Shaping a nanobody to fit L-rhamnose mutarotase

How can a binder cover greasy side chains while satisfying the charges scattered among them? That is the problem at this largely helical site on L-rhamnose mutarotase from Bacteroidota, where leucines and aromatic rings lie beside acidic and basic groups. All structures and outcomes here come from computation, not from experiment.

Target sequence: MKRFCLTLDLKNDPELIKTYEHYHSRQAIWPEVIEGIKACGIYSMDIYRADTRLAMILEAQDDFELDAGFAKMSELPRQKEWAALMNRFQQKPPFAKPGEHWVPMQQIFELYGE

Starting nanobody, numbered sequentially along the chain: QVQLVESGGGSVQPGGSLRLSCVVSGYTDLFFYMGWFRQVPGKGLEWVSGINTVFGTTYYADSVKGRFTISQDNAKNTVYLQMNSLKPEDTAMYYCAAGVSRTRDPEKMEYWGKGTQVTVSS

Folding the sequences together gives this model.
Amino acid sequence: MKRFCLTLDLKNDPELIKTYEHYHSRQAIWPEVIEGIKACGIYSMDIYRADTRLAMILEAQDDFELDAGFAKMSELPRQKEWAALMNRFQQKPPFAKPGEHWVPMQQIFELYGE
Amino acid sequence: QVQLVESGGGSVQPGGSLRLSCVVSGYTDLFFYMGWFRQVPGKGLEWVSGINTVFGTTYYADSVKGRFTISQDNAKNTVYLQMNSLKPEDTAMYYCAAGVSRTRDPEKMEYWGKGTQVTVSS
């Protein structure tokens, strides 16, 4: 099992932030988003927010790679439409490189690892 | 493509009522605020009313509070403006507009209808 941590920002608009969280609720999340995540071998995905900063922690199968896995997901039903919706709320962190959206975070500590 | 089509305009006497409709077609998941604006010839656009389409919160210009009611029917992708106790100064071309956030500034709205005329006269 592989674990990844990624970060992204939200636009600094309280109504947009509230709407973003609404779309991640059980009532409003698109079924296709859930199915797309599962189809790419992702076993868990949690998203956390502090103010305008997001952190995503995902766990996936051993052969999962971020770039290839997200590229595969983007071709599944309604994923492009979901990305377009998410772009209304999201913005790149100031340290994102050109072309980056969700920015992978470097692990700096692991209690039981090497 | 997002398209907005207004209807329900017409001529009424002072004190009368009209109900405007704005039917939205296309990919509606991209915007979360609908507004009504109006324009008298030779004047700028004036914000009248708005609604947050996700949570249903409504907003009104002071000049129409208590007389106008904005509402939505998401099953029909339609926003309504019920206009009661109409006055001659309510005479204008009425436009619906869509965007992502509450604003009174027409330049911040992303999609516009073509308008429907409301005329209040004796």

Every mutation is in the nanobody, and each step builds on the best design so far.

What do F32L, V54I, F55L and S101L do together? In CDR1, Phe32 rests against the target's Leu16, Thr19, Leu85, Arg88 and Phe89. In CDR2, Val54 and Phe55 meet target Thr19 and His22, with Phe55 also reaching Lys18, while CDR3's Ser101 hydrogen-bonds to Asp13. The variant underperforms badly in silico. It has no reliable pose, and no single mutation can be blamed.

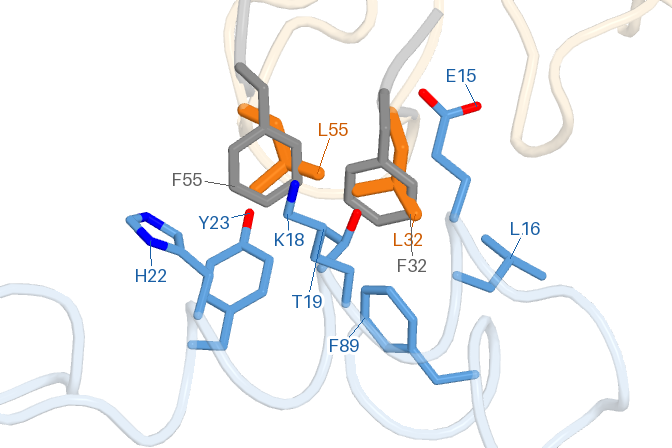
F32L and F55L near target Leu16, Thr19 and His22, with old side chains gray, new ones orange and target residues blue. Each close-up shows one of several predicted models, with close polar atoms joined by dashes; the description keeps to bonds found in a majority of the models.

How about D29F, V100W, S101F and E110N? Asp29 grazes the target's Trp30, Arg78 and Leu85, Val100 touches Leu16, Ser101 bonds to Asp13, and Glu110 forms a salt bridge with Arg88. This set falls far short of the start, with no convincing pose. Added bulk or lost polar pairings could be responsible.

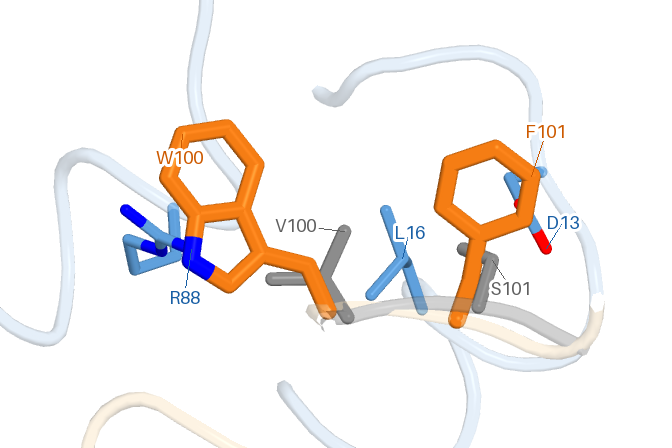
V100W and S101F, laid onto the earlier pose, with target Asp13, Leu16 and Arg88.

What happens with V100Y alone, replacing the valine against target Leu16? The design underperforms, and its placement becomes uncertain. A tyrosine ring may need more room than this spot offers.

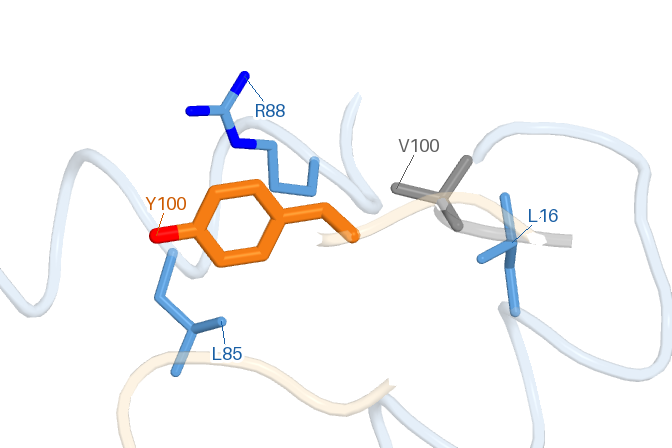
V100Y with target Leu16, Leu85 and Arg88.

Can F32T stand in for the ring among target Leu16, Leu85 and Phe89? The result is a steep drop in silico, without a dependable pose. Small, polar threonine probably leaves this hydrophobic patch poorly covered.

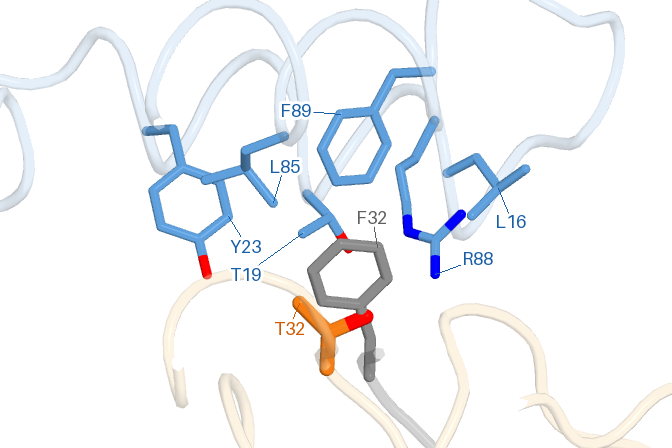
F32T with target Leu16, Thr19, Leu85 and Phe89.

What does V54P do where valine meets target Thr19 and His22? It underperforms by a wide margin, and no pose is trustworthy. Proline restricts the backbone and removes an amide hydrogen, which may distort CDR2.

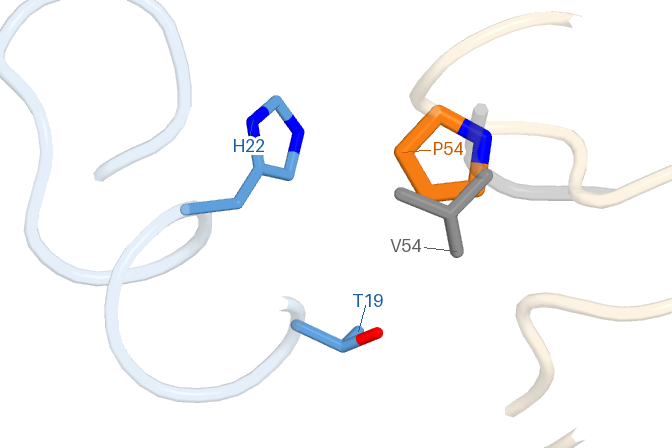
V54P with target Thr19 and His22.

Next door, what comes of F55I, replacing the ring on target Lys18, Thr19 and His22? It outperforms the start in silico and is carried forward. Ile55 keeps Lys18 and His22 but leaves Thr19. CDR1 also shifts: Asp29 hydrogen-bonds to target Trp30, and Leu30 trades Ala84 and Arg88 for Trp30 and Glu81. A smaller side chain may let the nanobody settle differently.

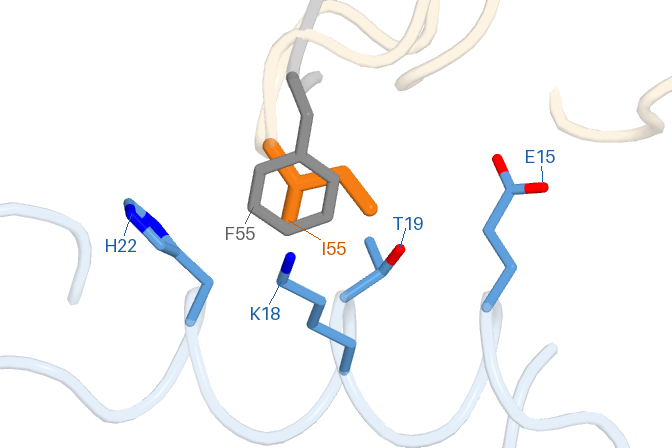
F55I with target Lys18, Thr19 and His22.

Does Y33F matter, given that CDR1's Tyr33 has no lasting contact with the target? It underperforms the best design so far. Phe33 makes no stable contact either, but Asp29 loses its hydrogen bond to target Trp30, and Leu30 leaves Glu81. The hydroxyl may support the loop indirectly.

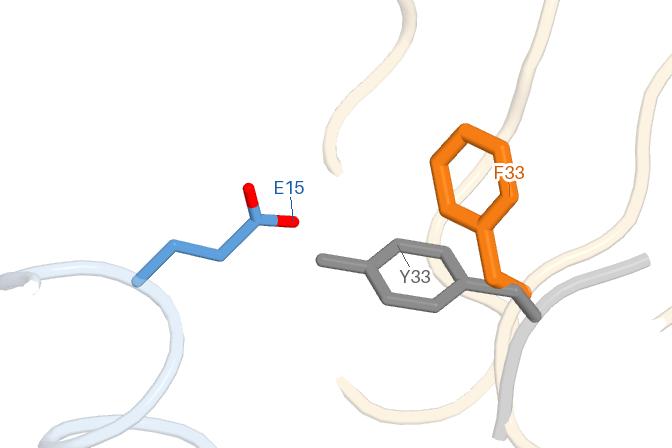
Y33F with target Glu15.

What follows from D29F, L30I, V54I and Y59G? Asp29 pairs with the target's Trp30 and Arg78, Leu30 touches Trp30 and Glu81, Val54 meets Thr19, His22 and Tyr23, and CDR2's Tyr59 hydrogen-bonds to Glu15. The combination outperforms the best design so far, and all four mutations stay. Phe29 now lies against Trp30 and Glu81, Ile30 against Ala84 and Arg88, and Ile54 keeps valine's partners. Gly59 has no steady contact, but Thr57 bonds to Glu15 and Ile55 reaches Thr19. Broader nonpolar packing may outweigh the losses, which include Phe32's contact with Tyr23 and Arg102's salt bridge to Asp13, though the credit cannot be divided.

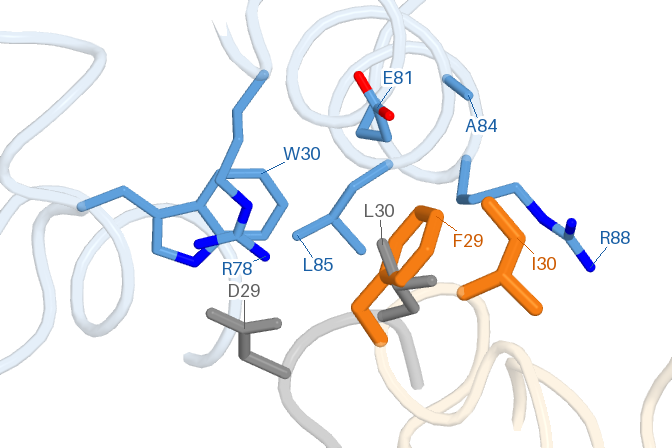
D29F and L30I with target Trp30, Glu81, Ala84 and Arg88.

What about F29K, I30N and R102Y? Phe29 covers target Trp30 and Glu81, Ile30 covers Ala84 and Arg88, and CDR3's Arg102 now forms a salt bridge with Glu15. The trio underperforms severely and yields no credible pose. Giving up nonpolar packing and a charge pair at once is a plausible cause.

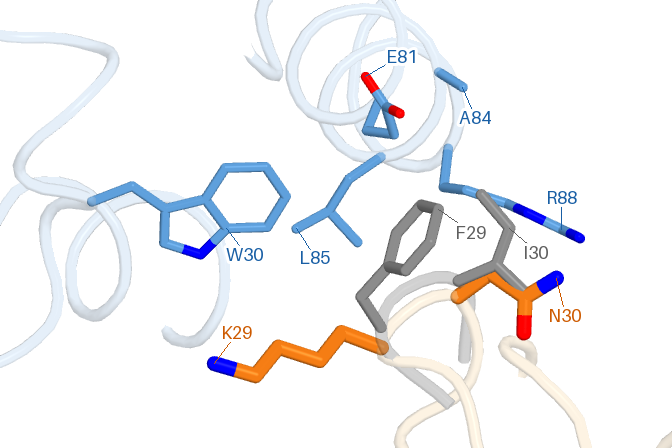
F29K and I30N with target Trp30, Glu81, Ala84 and Arg88.

How does F32Y fare, adding a hydroxyl to the ring against target Leu16, Thr19, Leu85 and Phe89? It too underperforms heavily, with no settled pose. Taken with the threonine result, this suggests that the patch needs a large side chain without a polar group.

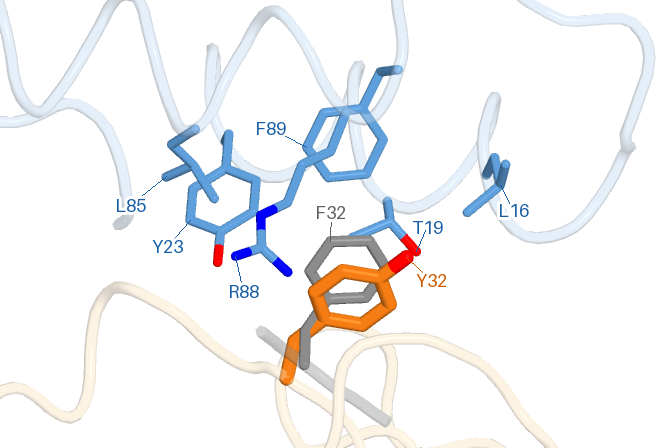
F32Y with target Leu16, Thr19, Leu85 and Phe89.

Does I55L change anything where isoleucine touches target Glu15, Lys18, Thr19 and His22? The two designs are about level in silico, so isoleucine stays. Leu55 keeps all those partners except Glu15, suggesting that either branching pattern fits.

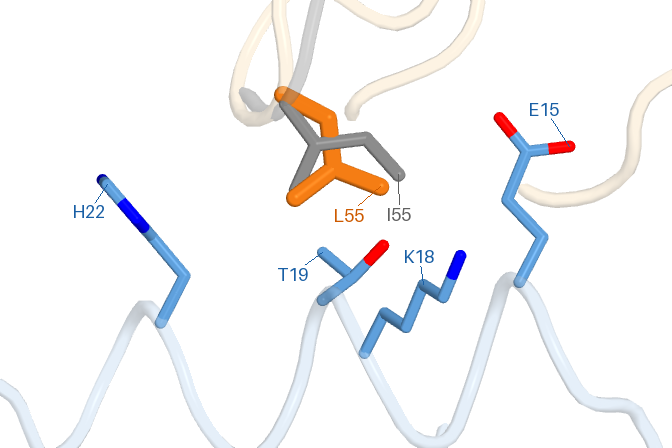
I55L with target Glu15, Lys18, Thr19 and His22.

What is the effect of E110D, which shortens the CDR3 acid paired with target Arg88? The variant underperforms by a long way. Asp110 holds no steady contact, while Ile30 loses target Ala84, Phe32 loses Leu85 and Ile55 loses Glu15. The same charge, one carbon shorter, apparently cannot reach the arginine.

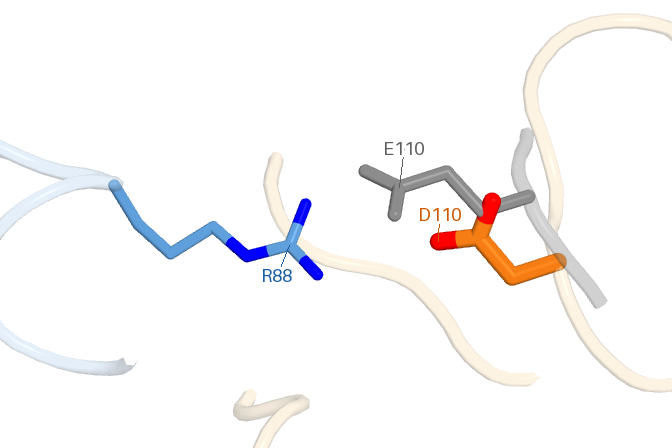
E110D with target Arg88.

What results from I30T, F32H, N52R and S101N? Ile30 lies on target Ala84 and Arg88, Phe32 occupies the hydrophobic patch, CDR2's Asn52 hydrogen-bonds to Glu15 and Thr19, and Ser101 now has no regular partner. In silico, the set underperforms sharply and lacks a reliable pose. Polar histidine at 32 is a suspect, though the other mutations may contribute.

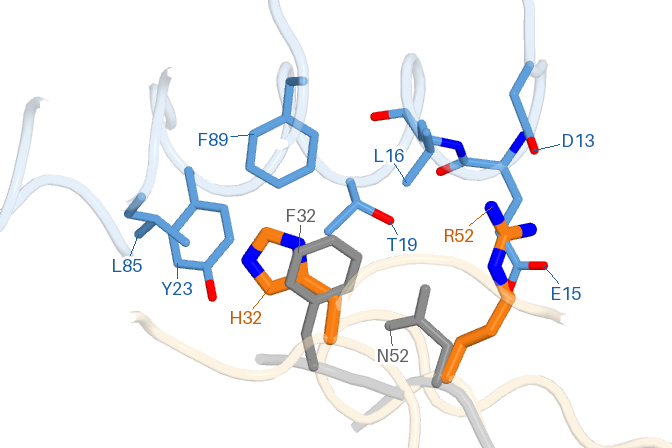
F32H and N52R, laid onto the earlier pose, with target Glu15, Leu16, Thr19 and Phe89.

How do I55L, S101Y and M109Y combine? Ile55 touches target Glu15, Lys18, Thr19 and His22, whereas Ser101 and Met109 in CDR3 have no consistent contacts. This variant outperforms the best design so far and replaces it. Leu55 keeps all four partners, Tyr101 reaches target Leu16, and Arg102 adds packing against Glu15. Tyr109 finds no steady partner. Since I55L alone was neutral, the gain probably involves the tyrosines, perhaps through extra cover for Leu16.

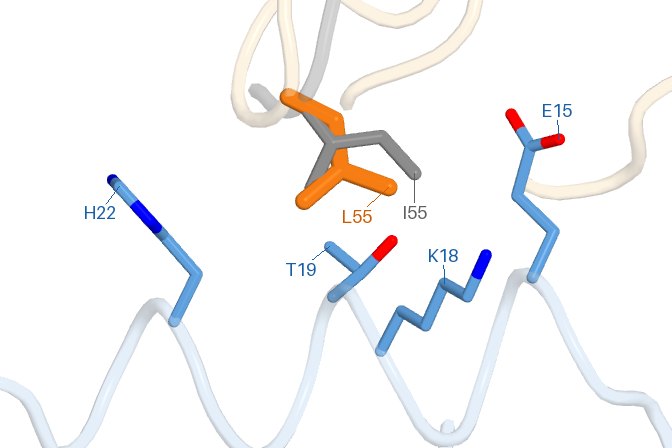
I55L with target Glu15, Lys18, Thr19 and His22.

Where do Y33R, N52P, Y101R and R102K lead? Tyr33 brushes target Glu15, Asn52 bonds to Glu15 and Thr19, Tyr101 rests on Leu16, and Arg102 pairs with Glu15. The design underperforms drastically, with no clear pose. Disturbing the polar network around Glu15 may cost more than extra positive charge can repay.

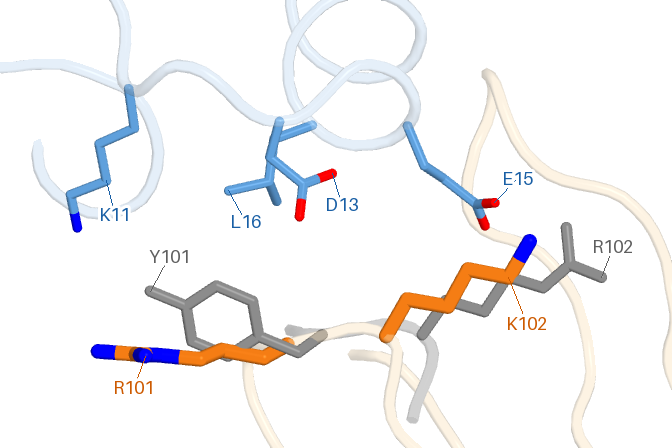
Y101R and R102K, laid onto the earlier pose, with target Asp13, Glu15 and Leu16.

What of F32L, L55T and R102T? Phe32 sits in the target's hydrophobic patch, Leu55 spans Glu15 to His22, and Arg102 bridges to Glu15. The outcome is again far below the best design so far, and the pose is uncertain. All three side chains shrink, so lost packing and the lost charge may both count.

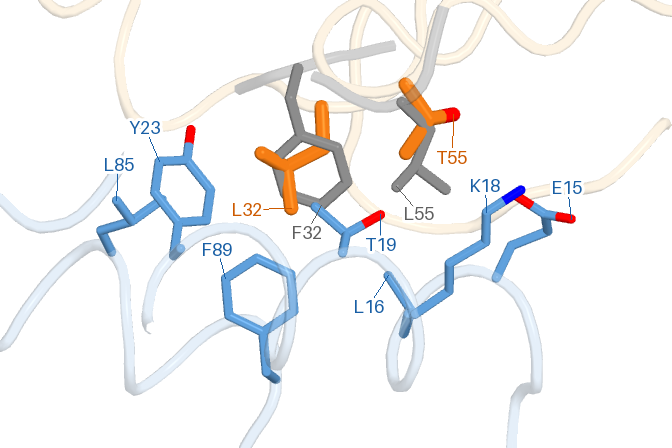
F32L and L55T with target Leu16, Lys18, Thr19 and Phe89.

How does I54L compare with the isoleucine against target Thr19, His22 and Tyr23? Leucine underperforms greatly in silico and gives no dependable pose. Valine and isoleucine both branch at the beta carbon, unlike leucine and proline, so that shape may be what this position needs.

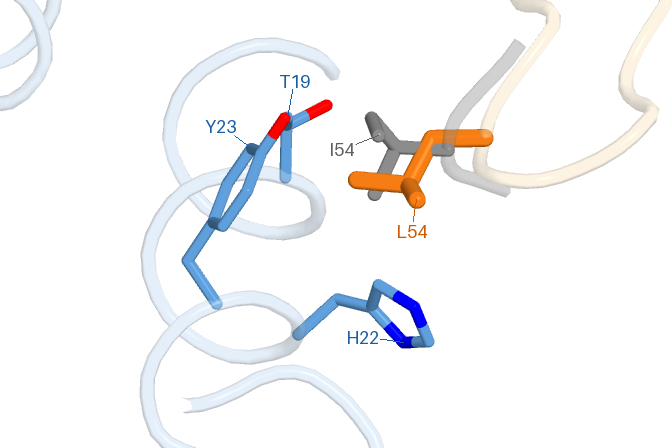
I54L with target Thr19, His22 and Tyr23.

What happens with F29D, F32L and E110D? Phe29 lies on target Trp30 and Glu81, Phe32 on the hydrophobic patch, and Glu110 pairs with Arg88. The variant underperforms by a large margin, with no convincing pose. E110D was already costly alone, and removing two rings may add to the damage.

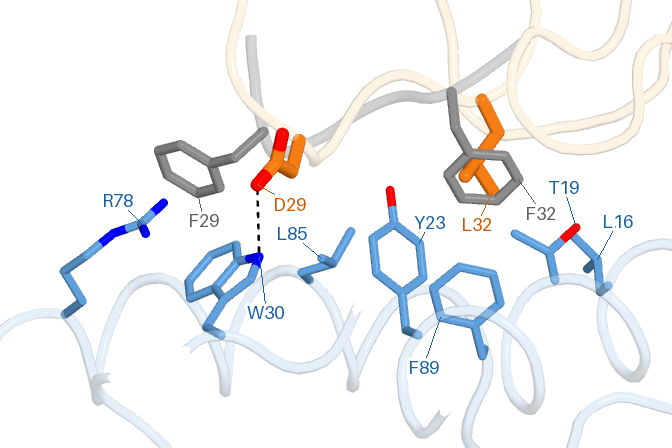
F29D and F32L with target Leu16, Trp30, Leu85 and Phe89.

The best design overall carries D29F, L30I, V54I, F55L, Y59G, S101Y and M109Y. It far outperforms the start in silico, although its predicted interface is only moderately confident.

Final sequence: QVQLVESGGGSVQPGGSLRLSCVVSGYTFIFFYMGWFRQVPGKGLEWVSGINTILGTTGYADSVKGRFTISQDNAKNTVYLQMNSLKPEDTAMYYCAAGVYRTRDPEKYEYWGKGTQVTVSS

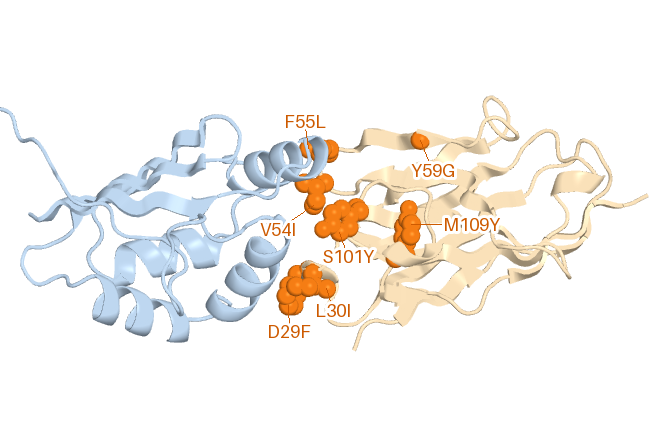
The final complex, with the target pale blue, the nanobody pale orange and side chains that differ from the start as orange spheres.

What, then, does this target want? The predictions favor phenylalanine at nanobody position 32 against target Leu16, Thr19, Leu85 and Phe89, and glutamate at 110, long enough to reach Arg88. Along the target helix bearing Thr19 and His22, they favor a beta-branched hydrophobic residue at 54 and isoleucine or leucine at 55. Valine at 100 and tyrosine at 33 are worth keeping.

Other preferences rest only on combined mutations or modelled contacts: Phe29 against target Trp30, Ile30 against Ala84 and Arg88, Tyr101 over Leu16, and Asn52, Thr57 and Arg102 as polar partners for Glu15. The predictions argue against threonine or tyrosine at 32, proline or leucine at 54, tyrosine at 100, phenylalanine at 33 and aspartate at 110. At this site, even a hydroxyl, a moved branch or one missing carbon can sharply change the computed outcome.